# Antibody substitutions against ribosome-binding factor A

The target is ribosome-binding factor A from an Erysipelotrichia bacterium.

Target sequence: MSLKKERLQSEILRHLTLIIRDDVKDSSVGYVTVTDVILNNDSSIAKVYVTFLDKYNKDEYRLAALNKAKGLIRSKLSKKLTIRKCPEIIFVLDTSLQKANRIDEIISQLNKEEEK

Starting design, numbered sequentially along each chain: VH: EVQLVESGGGLVKPGGSLKLSCAASGFTFSSFFMSWVRQTPEKRLEWVAMISDNGGDTYYPDSVKGRFTISRDNAKNTLYLQMSSLRSEDTAMYYCARLEHGSMLSYWGQGTLVTVSS VL: DIQMTQSPASQSASLGESVTITCLASQTISKVLAWYQQKPGKSPQLLIYAARILADGVPSRFSGSGSGTKFSFKISSLQAEDFVSYYCQQALNGRMTFGGGTKLEIK

A model of the two together, with the target as the first chain:
């Protein structure tokens, strides 16, 4: 990963955090945390990893609402970046916490089987 | 410009109750999630409550769940923390903080001290 | 909950030196880590978010790095006002947990 690409990913993350705070008014989006931004090789696409606060496991619903706003979000981002080409934005659910919890469950099950 | 001013702290006996307030100004209060964070005498920071912008969702760590209730009055630009069944370990400086998307706390009040002692 | 282990608990240094503080997460938190400064008698103040992004108005002598479980915070060319306390905070899904803090003291 080049230093230019890493700097662009951080810049996009910074701007998206502020744009979602200030310009996305749809309450169905809920509370969003941008956890990472990954650009493809030619920086034409940015995968934007997110988590939501969700008491009732509405993550996919909230992700769909956020993706409906991606045109507005990309328009605002393009004005902030001042680069020749603003990447297309794809919002993706970050499953890091869910993966860690699943690993803990697997470890617990293995320990119980060893005791038998 | 953004200001958060806590009040309502004081000395209370174990098992007692106390209600904290946080007056907000300099921003559109109803557009933001808000949080309470406390700092113990040992200087440890602990999150204790969070509330959604419209007040419809509340969140608590297990240490205070069932004893603390966060609420807000968006017409008065005020955040509240109702504390009950207080214990000595609840002694702390209680801060009101504005939660940003990204789960960072960009603005904090000056705090209000709660002391739980016999 | 995700536990944050911050080290060292205290650190002595001289003006003009550099120091590094670390935080370890009990599980991956991607880049969702913030660093706060707290001056005596004041509330915490945000310095860094998303592991490496400086908050507005924060001097460039402060920097952060890391992803996943291991994160570092560095102060280059220490100034007198920097000898205060520092905390990390994770918030991957909004359930915030903080490191135990580091008190930076002048030699």

All structures and binding outcomes here are computational predictions, and none has been measured.

## Heavy G102H / light I53Y

Heavy G102 in CDR-H3 hydrogen-bonds backbone to backbone with target V32, while light I53 rests against target L13 and R14. What happens when both become rings?

The predicted effect is negative, and the starting sequence remains the working design. No reliable binding arrangement emerges. Crowding is plausible, but either substitution could be responsible.

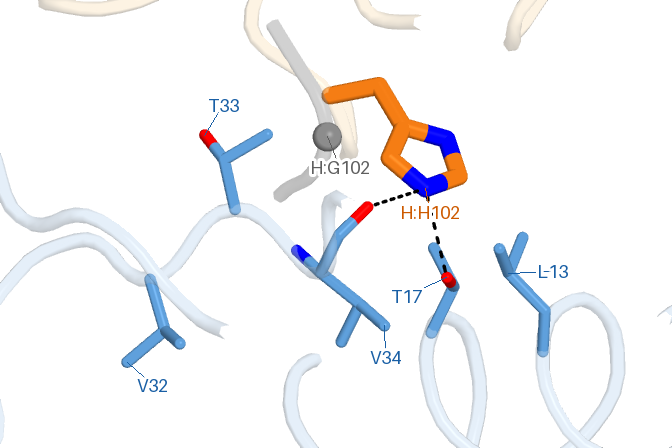
Heavy G102H near target T17, V32 and T33, with the old side chain gray, the new one orange and target residues blue. The close-ups each come from a single predicted structure, whose polar contacts are dashed; a bond that most other predictions lack is treated as absent in the text.

## Light T28A

Light T28 in CDR-L1 only grazes target S96. Does trimming it to alanine matter?

The predicted effect is neutral, so T28 stays. Alanine grazes S96 too, suggesting that threonine's hydroxyl contributes little.

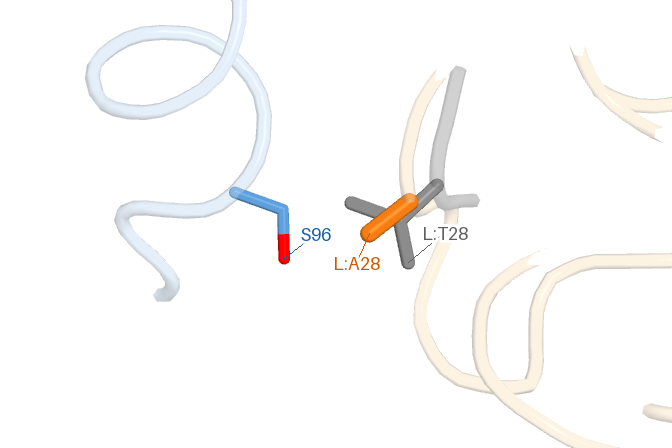
Light T28A beside target S96.

## Light A91L

Light A91 in CDR-L3 sits just within reach of target T33. How does a larger leucine fare?

The predicted effect is strongly positive, and this becomes the working design. Yet leucine makes no consistent target contact, and light K31 and L92 lose backbone hydrogen bonds. The contacts do not explain the gain; leucine may support the binder's own loops.

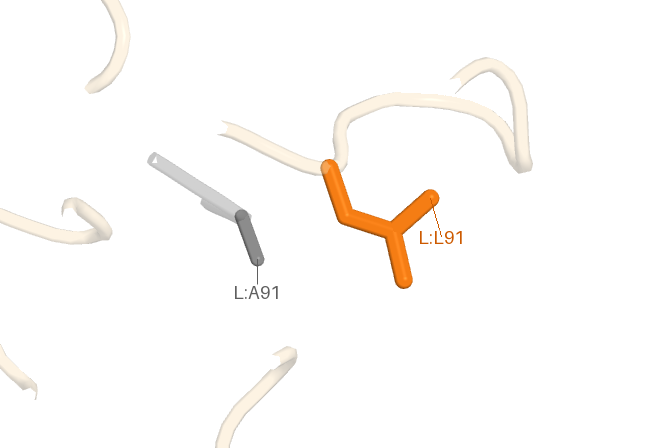
Light A91L, with no target residue close enough to draw.

## Heavy Y59L

Heavy Y59 in CDR-H2 lies against K55 in a target loop. Can leucine do the same job?

The substitution has a large negative predicted effect and is dropped. Leucine makes no lasting contact, and heavy D57 also loses K55. Tyrosine's long, flat side chain probably reaches the lysine where leucine cannot.

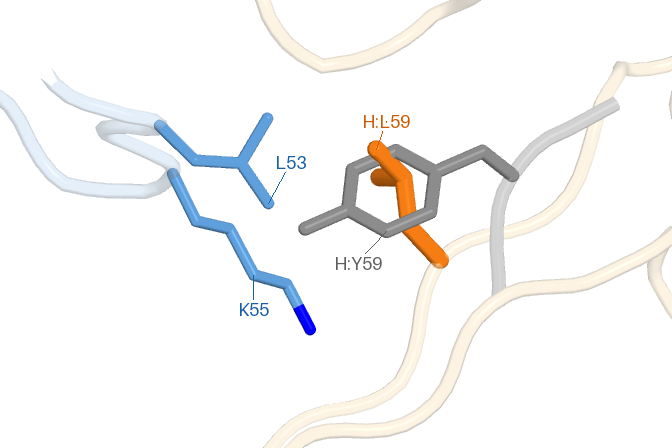
Heavy Y59L near target L53 and K55.

## Light G94D

Light G94 in CDR-L3 has only marginal contact with target L53. What does an acidic side chain do here?

Predicted binding is essentially unchanged, so glycine stays. Aspartate also just brushes L53, apparently finding neither a partner nor an obstacle.

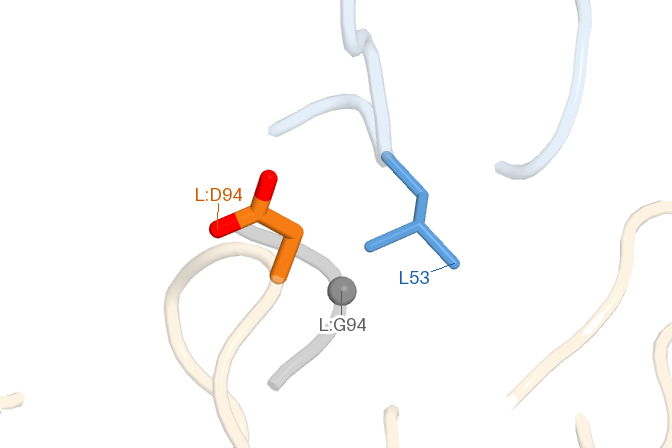
Light G94D beside target L53.

## Heavy D53S/M104Y

Neither heavy D53 in CDR-H2 nor heavy M104 in CDR-H3 consistently touches the target. What follows from changing them to serine and tyrosine?

The predicted effect is positive, and both join the working design. Heavy S53 skims target Y31, while heavy Y104 has no regular contact. Heavy Y59 gains a hydrogen bond to the backbone of target L53, and light L91 now packs against that leucine. The benefit may be indirect and cannot be assigned to either substitution.

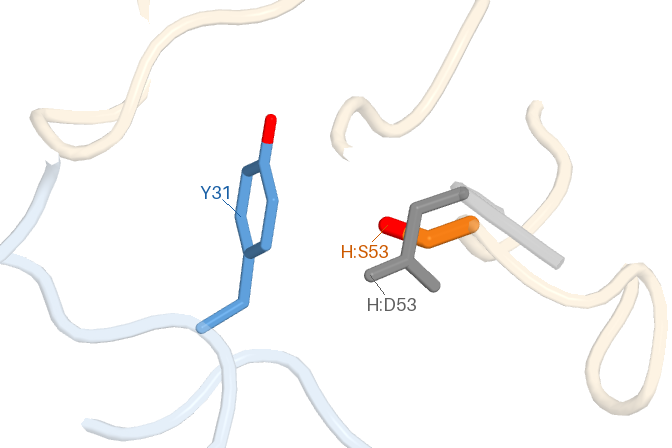
Heavy D53S near target Y31.

## Heavy H101I

Heavy H101 in CDR-H3 packs against target R21 and Y31. How does branched, nonpolar isoleucine compare?

Here the predicted effect is negative, and histidine stays. Isoleucine keeps those partners and adds target T17 and I20, so touching more residues is not enough. A flat ring may fit this site better.

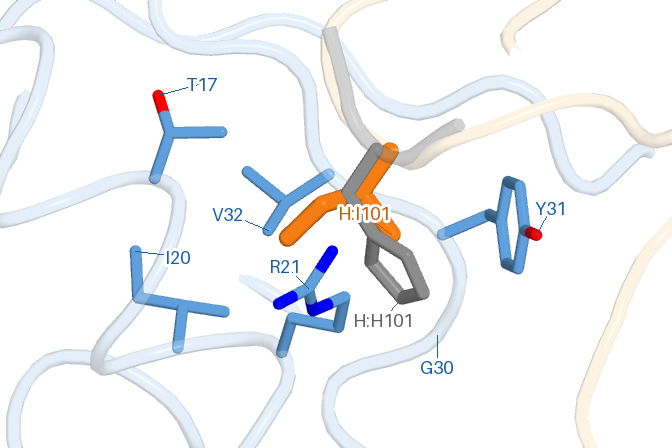
Heavy H101I among target T17, I20, R21 and Y31.

## Light V32N

Light V32 in CDR-L1 rests on T33 and T35 of a target strand. What if it becomes polar asparagine?

With a negative predicted effect, the substitution is set aside. Asparagine loses T35 and scarcely reaches T33. Valine probably suits the threonines' methyl groups better than an amide does.

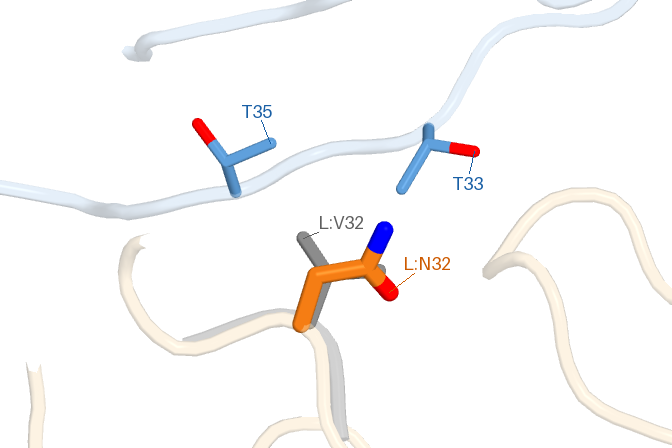
Light V32N beside target T33 and T35.

## Heavy S103T / light Q27R

Heavy S103 hydrogen-bonds to target T33, and light Q27 touches A100 on a target helix. How do threonine and arginine fare in their places?

The pair's predicted effect is negative, and neither is kept. Arginine gains a hydrogen bond to target N101 and a salt bridge with D104, while threonine packs on T33 without serine's hydrogen bond. That loss may outweigh the arginine's gains, though the substitutions are not tested separately.

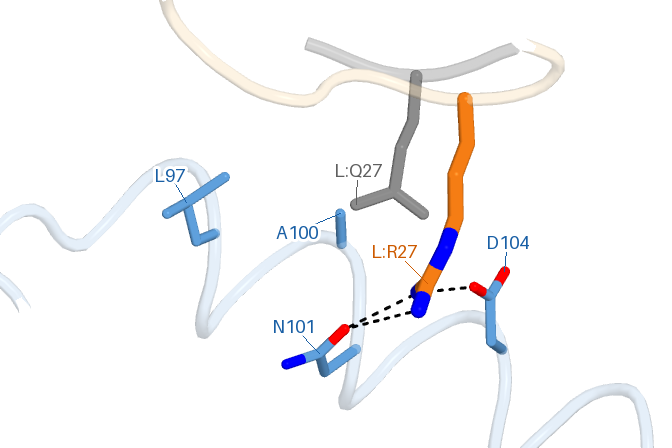
Light Q27R near target A100, N101 and D104.

## Heavy L99W / light K31Q/N93T

Heavy L99 packs on target Y31 and bonds to it through its backbone. Light K31 forms a salt bridge with target D36, and light N93 hydrogen-bonds to target N101. What does replacing all three do?

The predicted effect is strongly negative, leaving the working design unchanged. Tryptophan adds target L53, glutamine reduces the salt bridge to a hydrogen bond, and threonine trades N101 for packing on L97. Heavy G102 also loses its bond to target T33. Added bulk and lost charge pairing could both contribute.

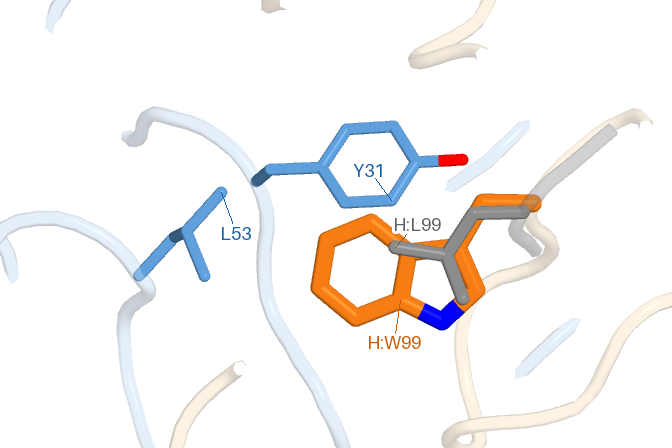
Heavy L99W beside target Y31 and L53.

## Heavy H101F/S106A / light L92Y

Heavy H101 touches target R21 and Y31, heavy S106 has no stable contact, and light L92 packs on target L97. What comes of phenylalanine, alanine and tyrosine, respectively?

Together they have a positive predicted effect and enter the working design. Heavy F101 lies against target helix residues T17, L18 and R21, and its backbone bonds to T33. Light Y92 packs on target T35, D94 and L97 and hydrogen-bonds to D94. Heavy A106 remains uninvolved. Both rings plausibly fit better, but no substitution can be credited alone.

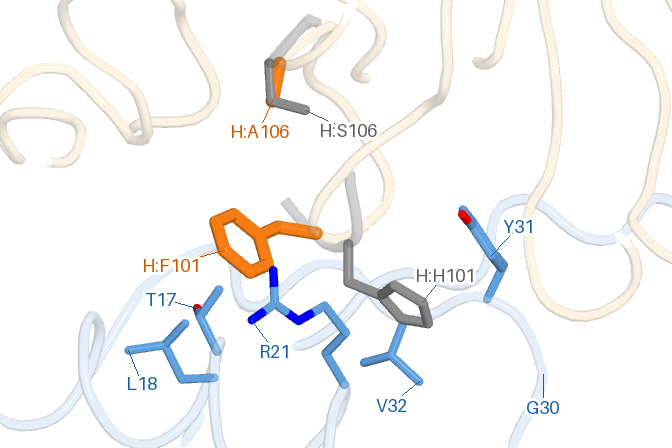
Heavy H101F/S106A, with target T17, L18, R21 and Y31.

## Heavy S31D / light R52L/Y92R

Heavy S31 brushes target Y31, light R52 hydrogen-bonds to target S10, and light Y92 contacts target T35, D94 and L97. Does redistributing charge matter?

Overall the predicted effect is neutral, and none is adopted. Aspartate still brushes Y31, leucine packs on S10, and arginine forms a salt bridge with D94 while keeping L97. Gains and losses may cancel.

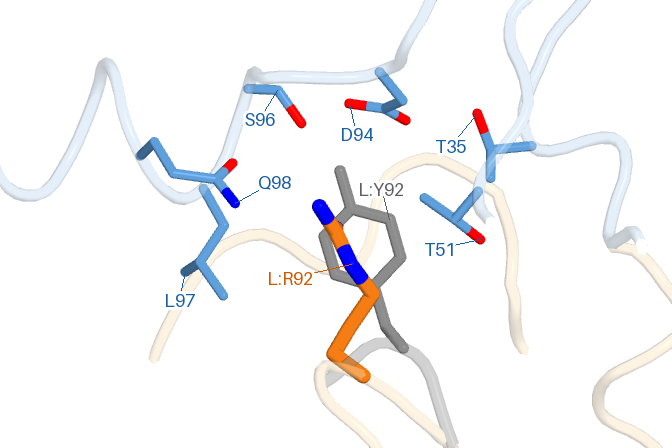
Light Y92R near target T35, D94 and L97.

## Heavy L99F

Heavy L99 sits against target Y31. What does phenylalanine do at this CDR-H3 position?

Its predicted effect is negative, so leucine remains. The ring keeps Y31 and reaches target L53, but heavy F33 and F101 lose backbone hydrogen bonds to the target. As with tryptophan, extra bulk may displace neighboring contacts.

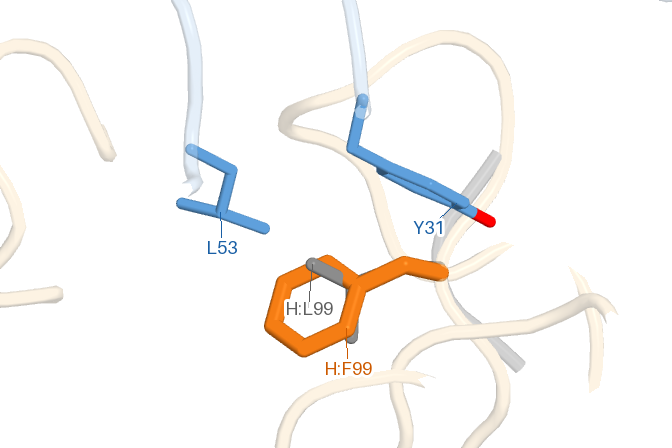
Heavy L99F beside target Y31 and L53.

## Heavy G102L

The backbone of heavy G102 hydrogen-bonds to target T33. How does leucine change things?

The predicted effect is negative by a wide margin, and glycine is retained. Leucine packs on target L13, T17 and V34, but the T33 bond disappears and heavy F101 loses T17 and L18. Consistent with the earlier histidine design, close approach to this strand seems to need glycine's small size or flexibility.

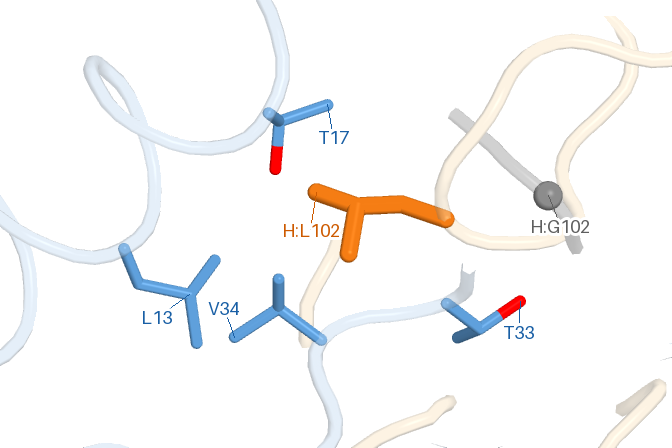
Heavy G102L near target L13, T17, T33 and V34, with the old binder laid onto the new pose.

## Heavy F33M

Heavy F33 in CDR-H1 spans target Y31, L53 and D54. Can flexible methionine stand in?

The design is passed over, as the predicted effect is negative. Methionine keeps Y31 and L53 but loses D54, and heavy D57 and T58 let go of target K55. The rigid ring may help seat this target loop.

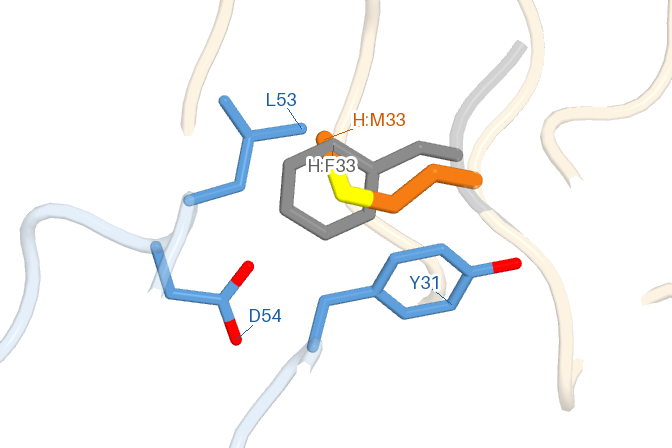
Heavy F33M beside target Y31, L53 and D54.

## Heavy Y59F/L99R/F101V

Heavy Y59 packs on target K55 and hydrogen-bonds to the backbone of L53 and K55. Heavy L99 contacts target Y31, and heavy F101 covers T17, L18 and R21. What results from substituting all three?

A strongly negative predicted effect leaves the working design as it is. No dependable complex is modelled. The missing hydroxyl, added charge and lost ring are all possible causes.

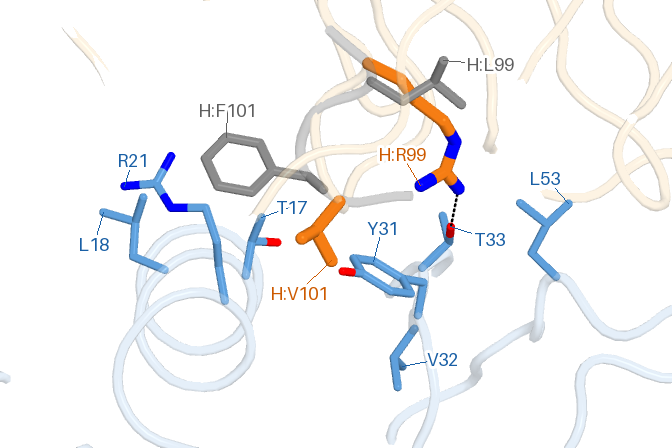
Heavy L99R/F101V near target T17, L18, R21 and Y31.

## Heavy D53S/H101F/M104Y/S106A / light A91L/L92Y

These substitutions make up the best design, which is predicted to bind far better than the start, with a confidently modelled interface.

Final sequence: VH: EVQLVESGGGLVKPGGSLKLSCAASGFTFSSFFMSWVRQTPEKRLEWVAMISSNGGDTYYPDSVKGRFTISRDNAKNTLYLQMSSLRSEDTAMYYCARLEFGSYLAYWGQGTLVTVSS VL: DIQMTQSPASQSASLGESVTITCLASQTISKVLAWYQQKPGKSPQLLIYAARILADGVPSRFSGSGSGTKFSFKISSLQAEDFVSYYCQQLYNGRMTFGGGTKLEIK

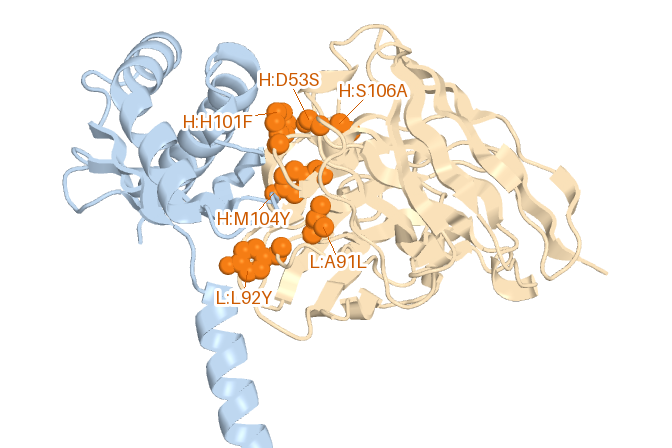
The whole final complex, with the target pale blue, the binder pale orange and side chains that differ from the start as orange spheres.

## What this target wants from a binder

Along the target strand from Y31 to D36, the predictions favor leucine at heavy 99, glycine at heavy 102 and valine at light 32. Hydrogen-bonding heavy S103 and positively charged light K31 also look worth keeping, though both are tested only in combinations.

They favor aromatic side chains at heavy 33 and 59 against the target's L53–K55 loop, and probably at heavy 101 against the helix bearing T17, L18 and R21. Light 92 appears to suit a long side chain that reaches target L97 and bonds to D94. Leucine is strongly preferred to alanine at light 91, perhaps for indirect reasons.

The predictions argue against extra bulk at heavy 99 or 102, an amide at light 32, and removing the rings at heavy 33, 59 or 101. Added contacts alone do not ensure better predicted binding, especially when they cost existing hydrogen bonds.